Mutating a minibinder against MTH_386

A phenylalanine stands at the middle of a mostly hydrophobic helical face on the target, the uncharacterized protein MTH_386 from Methanothermobacter thermautotrophicus. A 67-residue minibinder lays two helices along this face. All structures and binding outcomes here come from computation, not measurement.

Target sequence: MLIMLIQITGIIVVLMALRTLLAQDRAERLLYLNAMSFGISAMIALYVGTAFGAVLATVYFVASTITSNAIAHTLDRVGEEMVIED

Starting binder: HHEHEEEREARLARLRRIKEEIASILGKLVEGIVKELEEEGNEALAEFIKALFKGLNKANDTVIAYA

Backbone model:
Amino acid sequence: MLIMLIQITGIIVVLMALRTLLAQDRAERLLYLNAMSFGISAMIALYVGTAFGAVLATVYFVASTITSNAIAHTLDRVGEEMVIED
Amino acid sequence: HHEHEEEREARLARLRRIKEEIASILGKLVEGIVKELEEEGNEALAEFIKALFKGLNKANDTVIAYA
């Protein structure tokens, strides 16, 4: 039931965390971190099971993805500067 | 020049494959979660989980776009 699905989601979050630790590409790590953020947000919403849970899940997910986008943007700017200077 | 372009294209292809793998795994999970929520009559939470998954896919598309 939902409890088993929450447990499966948690296992997937742990697997994504392991992939993040093993990944060498920073963009690859961000993909896994976004997946972890989704899993954590889904677990919050399912576990609390109320509108308040959905609000908390939304705040967490939005904050996490904004952080991920900022990191990705910084990596892109470093790459562009190297190309321009070359 | 061709060496750098080939490395970038290979990297982008790898990132897209990872994104697709994540979307496949989590998509199956979302399908199961949404089905259970709809069977329990919690349609609002089912729609929220679907929206969250769409948000994940958009966030990962953005990461690849900046890569």

Binder Leu26 and Val30 in helix 1 and Leu52, Phe53 and Leu56 in helix 2 surround that phenylalanine, target Phe38. Each candidate is made from, and compared with, the best design so far, called the parent.

The first candidate is L26Q/V63F. Binder Leu26 rests against target Ala35 and Phe38, while Val63, in helix 2, meets target Ala27, Leu30 and Leu31. The variant's predicted engagement with the target fades, and the parent stays. Both new residues keep those partners, and Gln26 adds a hydrogen bond to the Ala35 backbone, but binder Tyr66 loses target Ala72 and His73. Either burying an amide or accommodating a larger ring could be the cost.

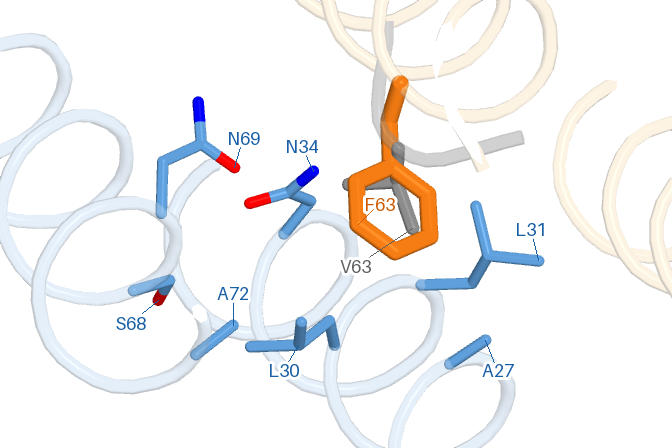
V63F beside target Ala27, Leu30 and Leu31, with the old side chain gray, the new one orange and target residues blue. These views use one predicted model apiece and draw its polar contacts as dashes; the text counts only contacts that most of the models share.

K19R changes a helix 1 lysine that only grazes target Leu31. As far as predicted binding goes, the mutation is neutral, and it is not kept. The arginine is just as marginal to Leu31, so this probably amounts to exchanging one positive charge for another at the rim.

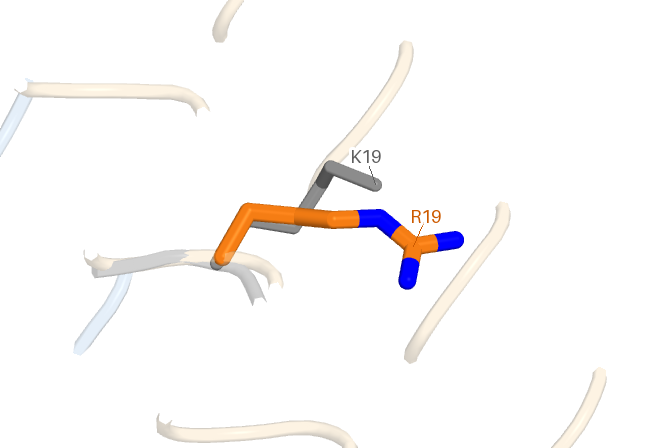
K19R, with no target residue near enough to draw.

K19R/L56Q pairs that same exchange with a mutation of binder Leu56, which lies against target Asn34 and Phe38. I read the prediction as a slight gain for binding, and both mutations enter the parent. Gln56 contacts target Ala35, Phe38 and Phe61, while binder Arg19 remains peripheral. Since K19R alone is neutral, L56Q is the likelier contributor. Glutamine may offer enough length to reach the aromatic rings, with a tip that suits the polar surroundings of target Asn34.

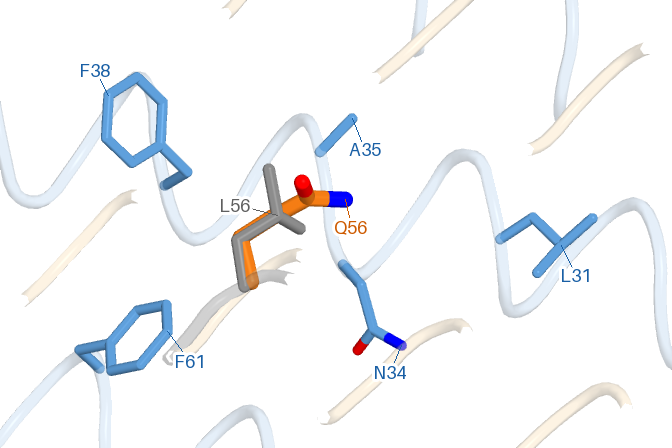
L56Q among target Asn34, Ala35, Phe38 and Phe61.

E21D shortens the helix 1 glutamate that forms a salt bridge with target Arg19. Predicted affinity is retained, and the parent stands. Asp21 has the same charge but finds no lasting partner on the target. The bridge seems to contribute little, perhaps because water competes well for both charges.

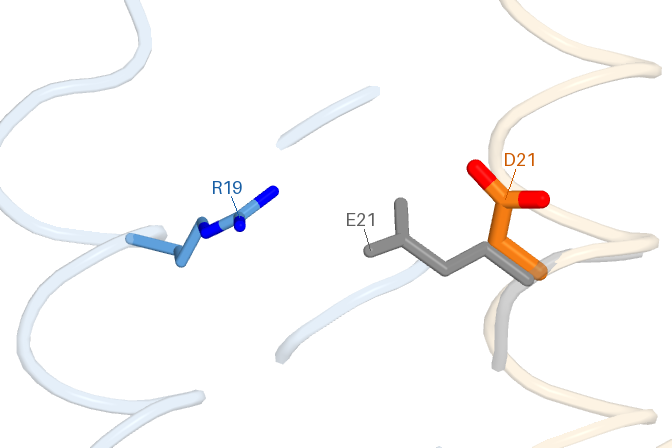
E21D and target Arg19.

Next is L26Y/G32V/F48S. Binder Leu26 contacts target Ala35 and Phe38, Gly32 in helix 1 skims target Leu5, and Phe48 in helix 2 covers target Ala45, Ala54, Ala57 and Thr58. The set leaves the modelled binder about as potent at binding, and is not adopted. Tyr26 keeps the leucine's partners, adds target Ile12 and Gly39, and hydrogen-bonds to the Ala35 backbone. Val32 settles against Leu5, while Ser48 hardly reaches Ala54. New packing on helix 1 may offset the loss on helix 2.

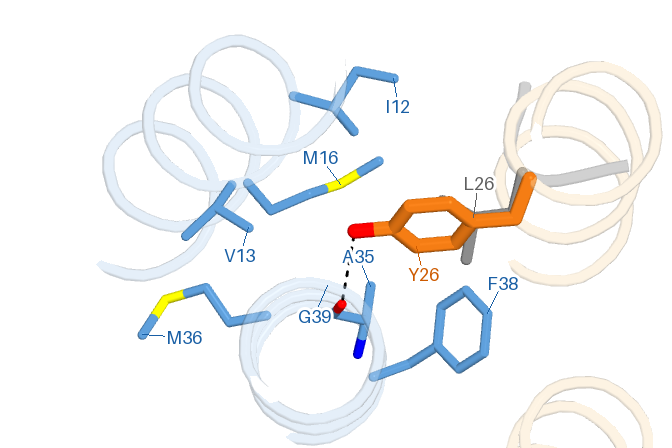
L26Y with target Ile12, Ala35, Phe38 and Gly39.

E36V replaces a helix 1 glutamate lying along target Met1, Leu2 and Leu5. Engagement is expected to remain steady, and the parent is unchanged. Val36 touches the same residues, which suggests that the carbon portion of glutamate already serves this end of the site about as well as valine.

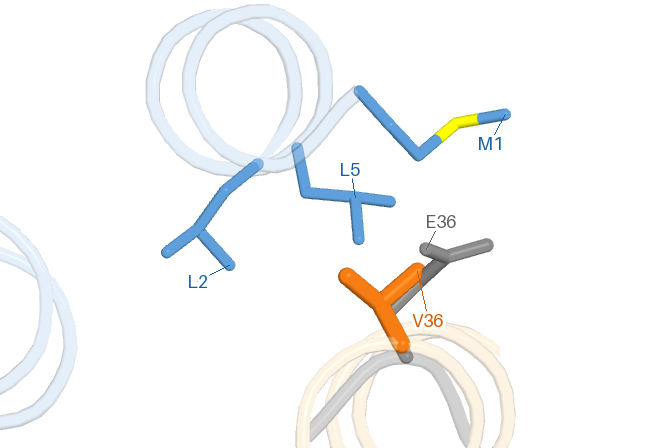
E36V next to target Met1, Leu2 and Leu5.

R19Q/L26Q alters binder Arg19, at the fringe of target Leu31, and Leu26, against target Ala35 and Phe38. For predicted binding the pair is detrimental, and it is dropped. Gln19 remains marginal, and Gln26 again hydrogen-bonds to the Ala35 backbone. Both candidates carrying L26Q lose ground, which casts suspicion on it without isolating it. That bond may not repay stripping water from an amide, whereas tyrosine makes it while also supplying a broad nonpolar surface.

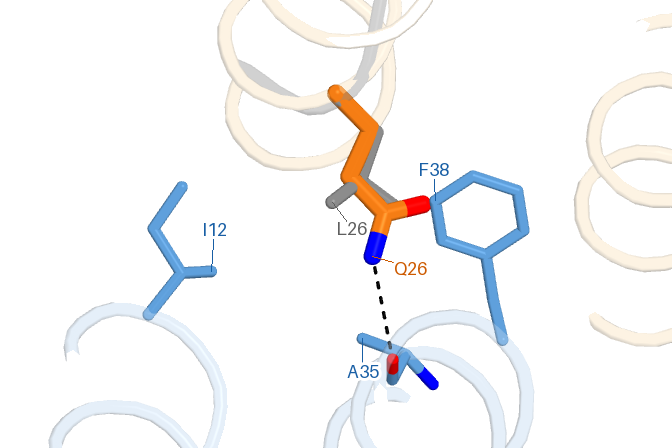
L26Q near target Ile12, Ala35 and Phe38.

In A13E/K54E/A59N, binder Ala13 in helix 1 and Lys54 in helix 2 start without stable target contacts, while Ala59 in helix 2 touches target Asn34 and Thr65. As I see it, this is a predicted gain for binding, and all three are carried forward. Asn59 keeps both partners and adds a hydrogen bond to Thr65. That bond is the most visible explanation, although the glutamates, which stay clear of the target, could help through overall charge or helix stability.

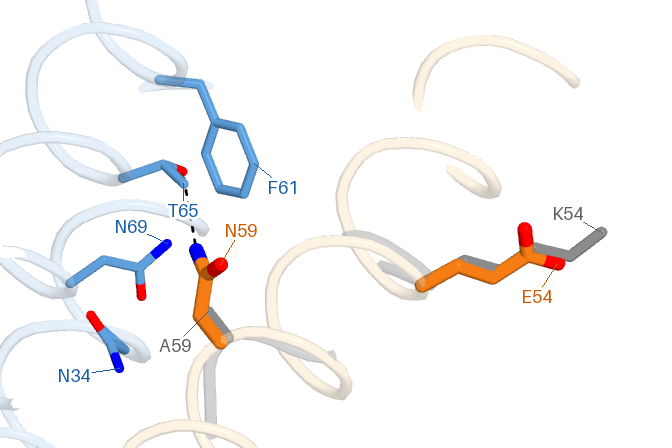
A59N and K54E, with target Asn34, Phe61, Thr65 and Asn69.

K50E reverses the charge of a helix 2 lysine that has no regular partner on the target. Computed affinity improves slightly, and this candidate becomes the parent. Glu50 has no partner either, so the contacts do not explain the result. A longer-range electrostatic effect is possible.

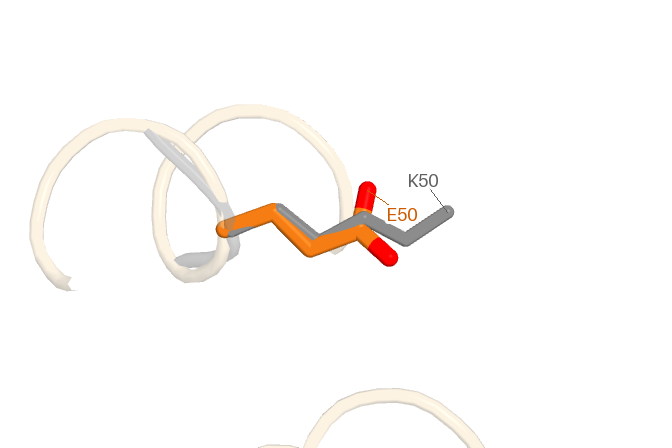
K50E, with no target residue within drawing distance.

L15W/L37W/Q56L spans both helices. In helix 1, Leu15 sits on target Ala27, Glu28 and Leu31, and Leu37 on target Leu2 and Leu46. Binder Gln56 now meets target Asn34, Ala35 and Phe38. The combination is predicted to render the binder far less potent at binding, and is discarded. Trp15 gives up Leu31 and hydrogen-bonds to target Asp25, which loses its salt bridge with binder Arg11. Trp37 trades Leu2 for target Ala45, and Leu56 trades Ala35 for target Phe61. The bulky indoles may disturb how the helices sit, but the blame cannot be divided.

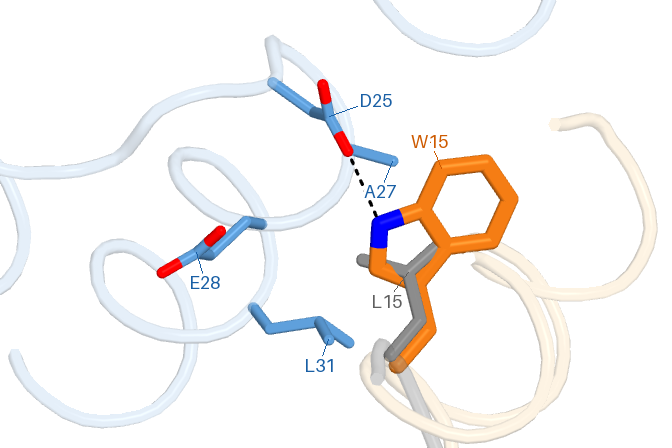
L15W against target Asp25, Ala27, Glu28 and Leu31.

Q56P/N59A removes two helix 2 amides: Gln56, against target Asn34, Ala35 and Phe38, and Asn59, which touches Asn34 and bonds to target Thr65. Modelled engagement fades sharply, so the parent stays. Pro56 contacts only target Phe38 and Phe61, and Ala59 loses Thr65. Proline cannot donate a backbone hydrogen bond and may distort the helix, compounding the loss of side-chain contacts.

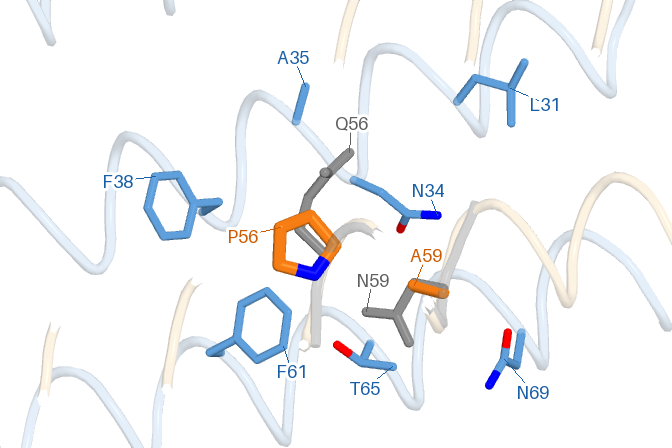
Q56P and N59A facing target Asn34, Phe38, Phe61 and Thr65.

E38K/Q56N reverses the charge of binder Glu38, a helix 1 residue off the interface, and shortens Gln56 where it meets target Asn34, Ala35 and Phe38. In terms of computed binding, the pair is slightly detrimental and is not kept. Lys38 makes no stable contact, and Asn56 holds only Phe38. The shorter amide probably lacks reach, though the charge reversal may also matter.

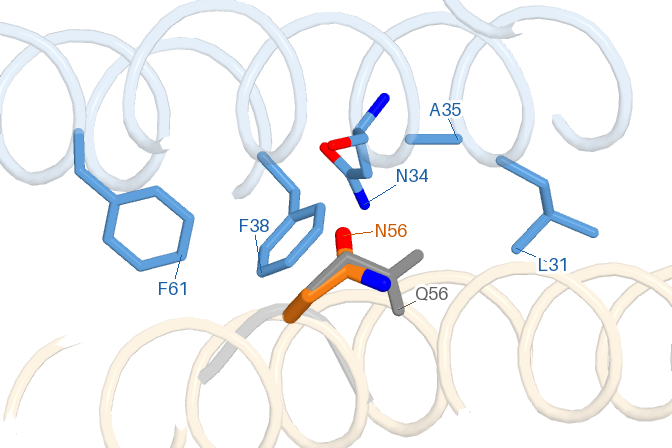
Q56N with target Asn34, Ala35 and Phe38.

N60Y replaces a helix 2 asparagine that leans on target Leu31 and hydrogen-bonds to target Asn34. I take the prediction as a large loss for binding, and the parent remains. Tyr60 touches both residues but loses the hydrogen bond, while binder Gln56 parts from target Ala35 and binder Asn59 from Asn34. Here a single mutation is responsible, and the likely reason is that a large ring cannot reproduce the fit of a compact amide.

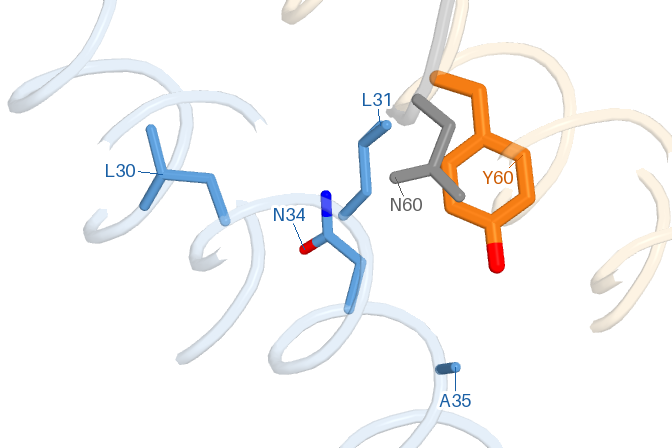
N60Y among target Leu30, Leu31, Asn34 and Ala35.

Q56N/N59A again changes binder Gln56, beside target Asn34, Ala35 and Phe38, and Asn59, bonded to target Thr65. Predicted affinity is diminished relative to the parent, which stays. Asn56 meets target Phe38 and Phe61, Ala59 touches Thr65 without a hydrogen bond, and neither reaches Asn34. The drop exceeds that of E38K/Q56N, hinting that Asn59 is useful. It is milder than that of Q56P/N59A, consistent with an extra penalty for proline.

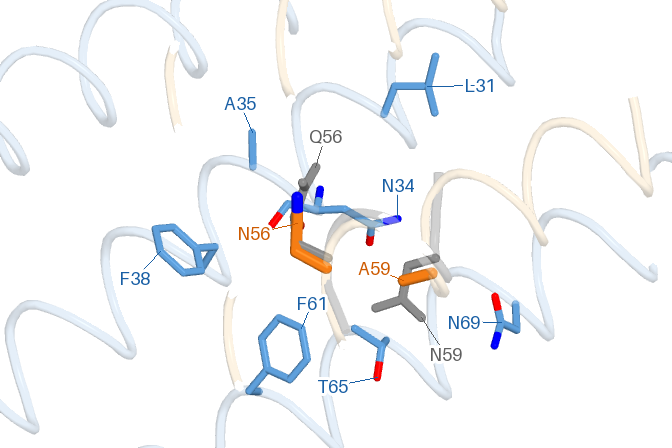
Q56N and N59A alongside target Asn34, Phe38, Phe61 and Thr65.

R14K/E36M/T62N changes binder Arg14 in helix 1, salt-bridged to target Glu28, along with Glu36, now against target Leu5, and Thr62 in helix 2, which brushes target Asn69. The set makes the modelled binder far less potent at binding, and is not adopted. Yet Lys14 keeps the bridge, Met36 covers target Met1, Leu2 and Leu5, and Asn62 hydrogen-bonds to Asn69. Elsewhere, binder Leu37 and Ile49 lose target Leu2 and Leu46 respectively, and binder Glu5 approaches the like-charged target Asp86. These shifts do not clearly account for so large a drop.

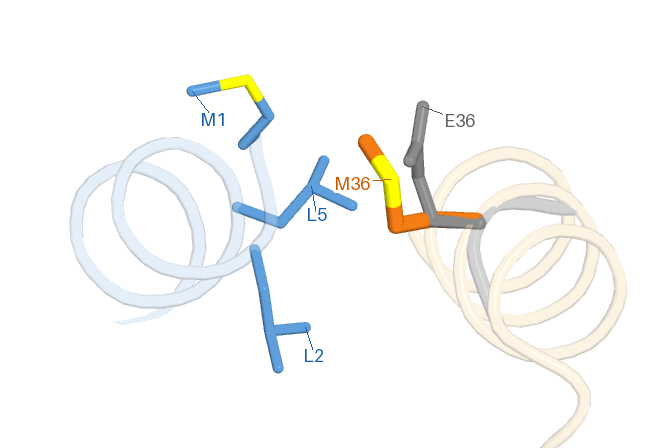
E36M beside target Met1, Leu2 and Leu5.

The best design is the K50E candidate, which carries A13E/K19R/K50E/K54E/L56Q/A59N. It is predicted to bind far better than the start, with a confidently modelled interface.

Final binder: HHEHEEEREARLERLRRIREEIASILGKLVEGIVKELEEEGNEALAEFIEALFEGQNKNNDTVIAYA

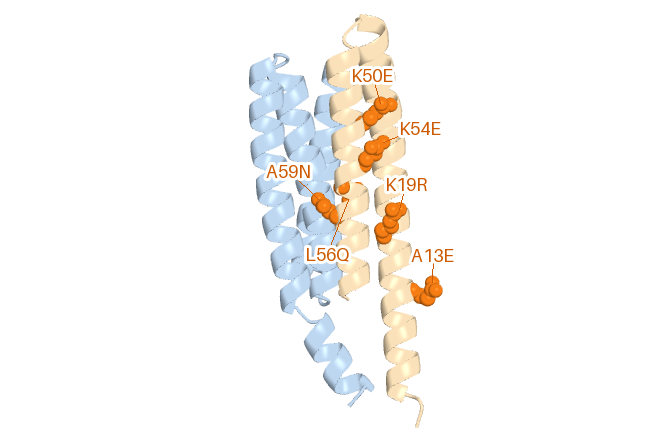
The final complex, with the target pale blue, the binder pale orange and side chains that differ from the start as orange spheres.

The predictions favor a hydrophobic core with well-fitted amides beside it. Binder Leu26, Val30 and Leu52 enclose target Phe38, binder Leu15, Ile18, Ile22 and Val63 gather around target Leu31, and binder Ile33, Leu37 and Ile49 cover target Leu46. Near target Asn34 and Thr65, the clearest preference is for binder Asn60, with less direct support for Gln56 and Asn59. At the rim, binder Arg11 and Arg14 pair with target Asp25 and Glu28, while binder positions 19, 21 and 36 each tolerate a lone substitution. Glutamate is mildly favored at binder position 50, off the interface.

The predictions argue against tyrosine at binder position 60 and proline at 56. On the weaker evidence of combined mutations, they also disfavor glutamine at 26, a shortened amide at 56, alanine at 59 and tryptophans at 15 and 37. A new hydrogen bond does not by itself signal better predicted binding, since several disfavored candidates gain one.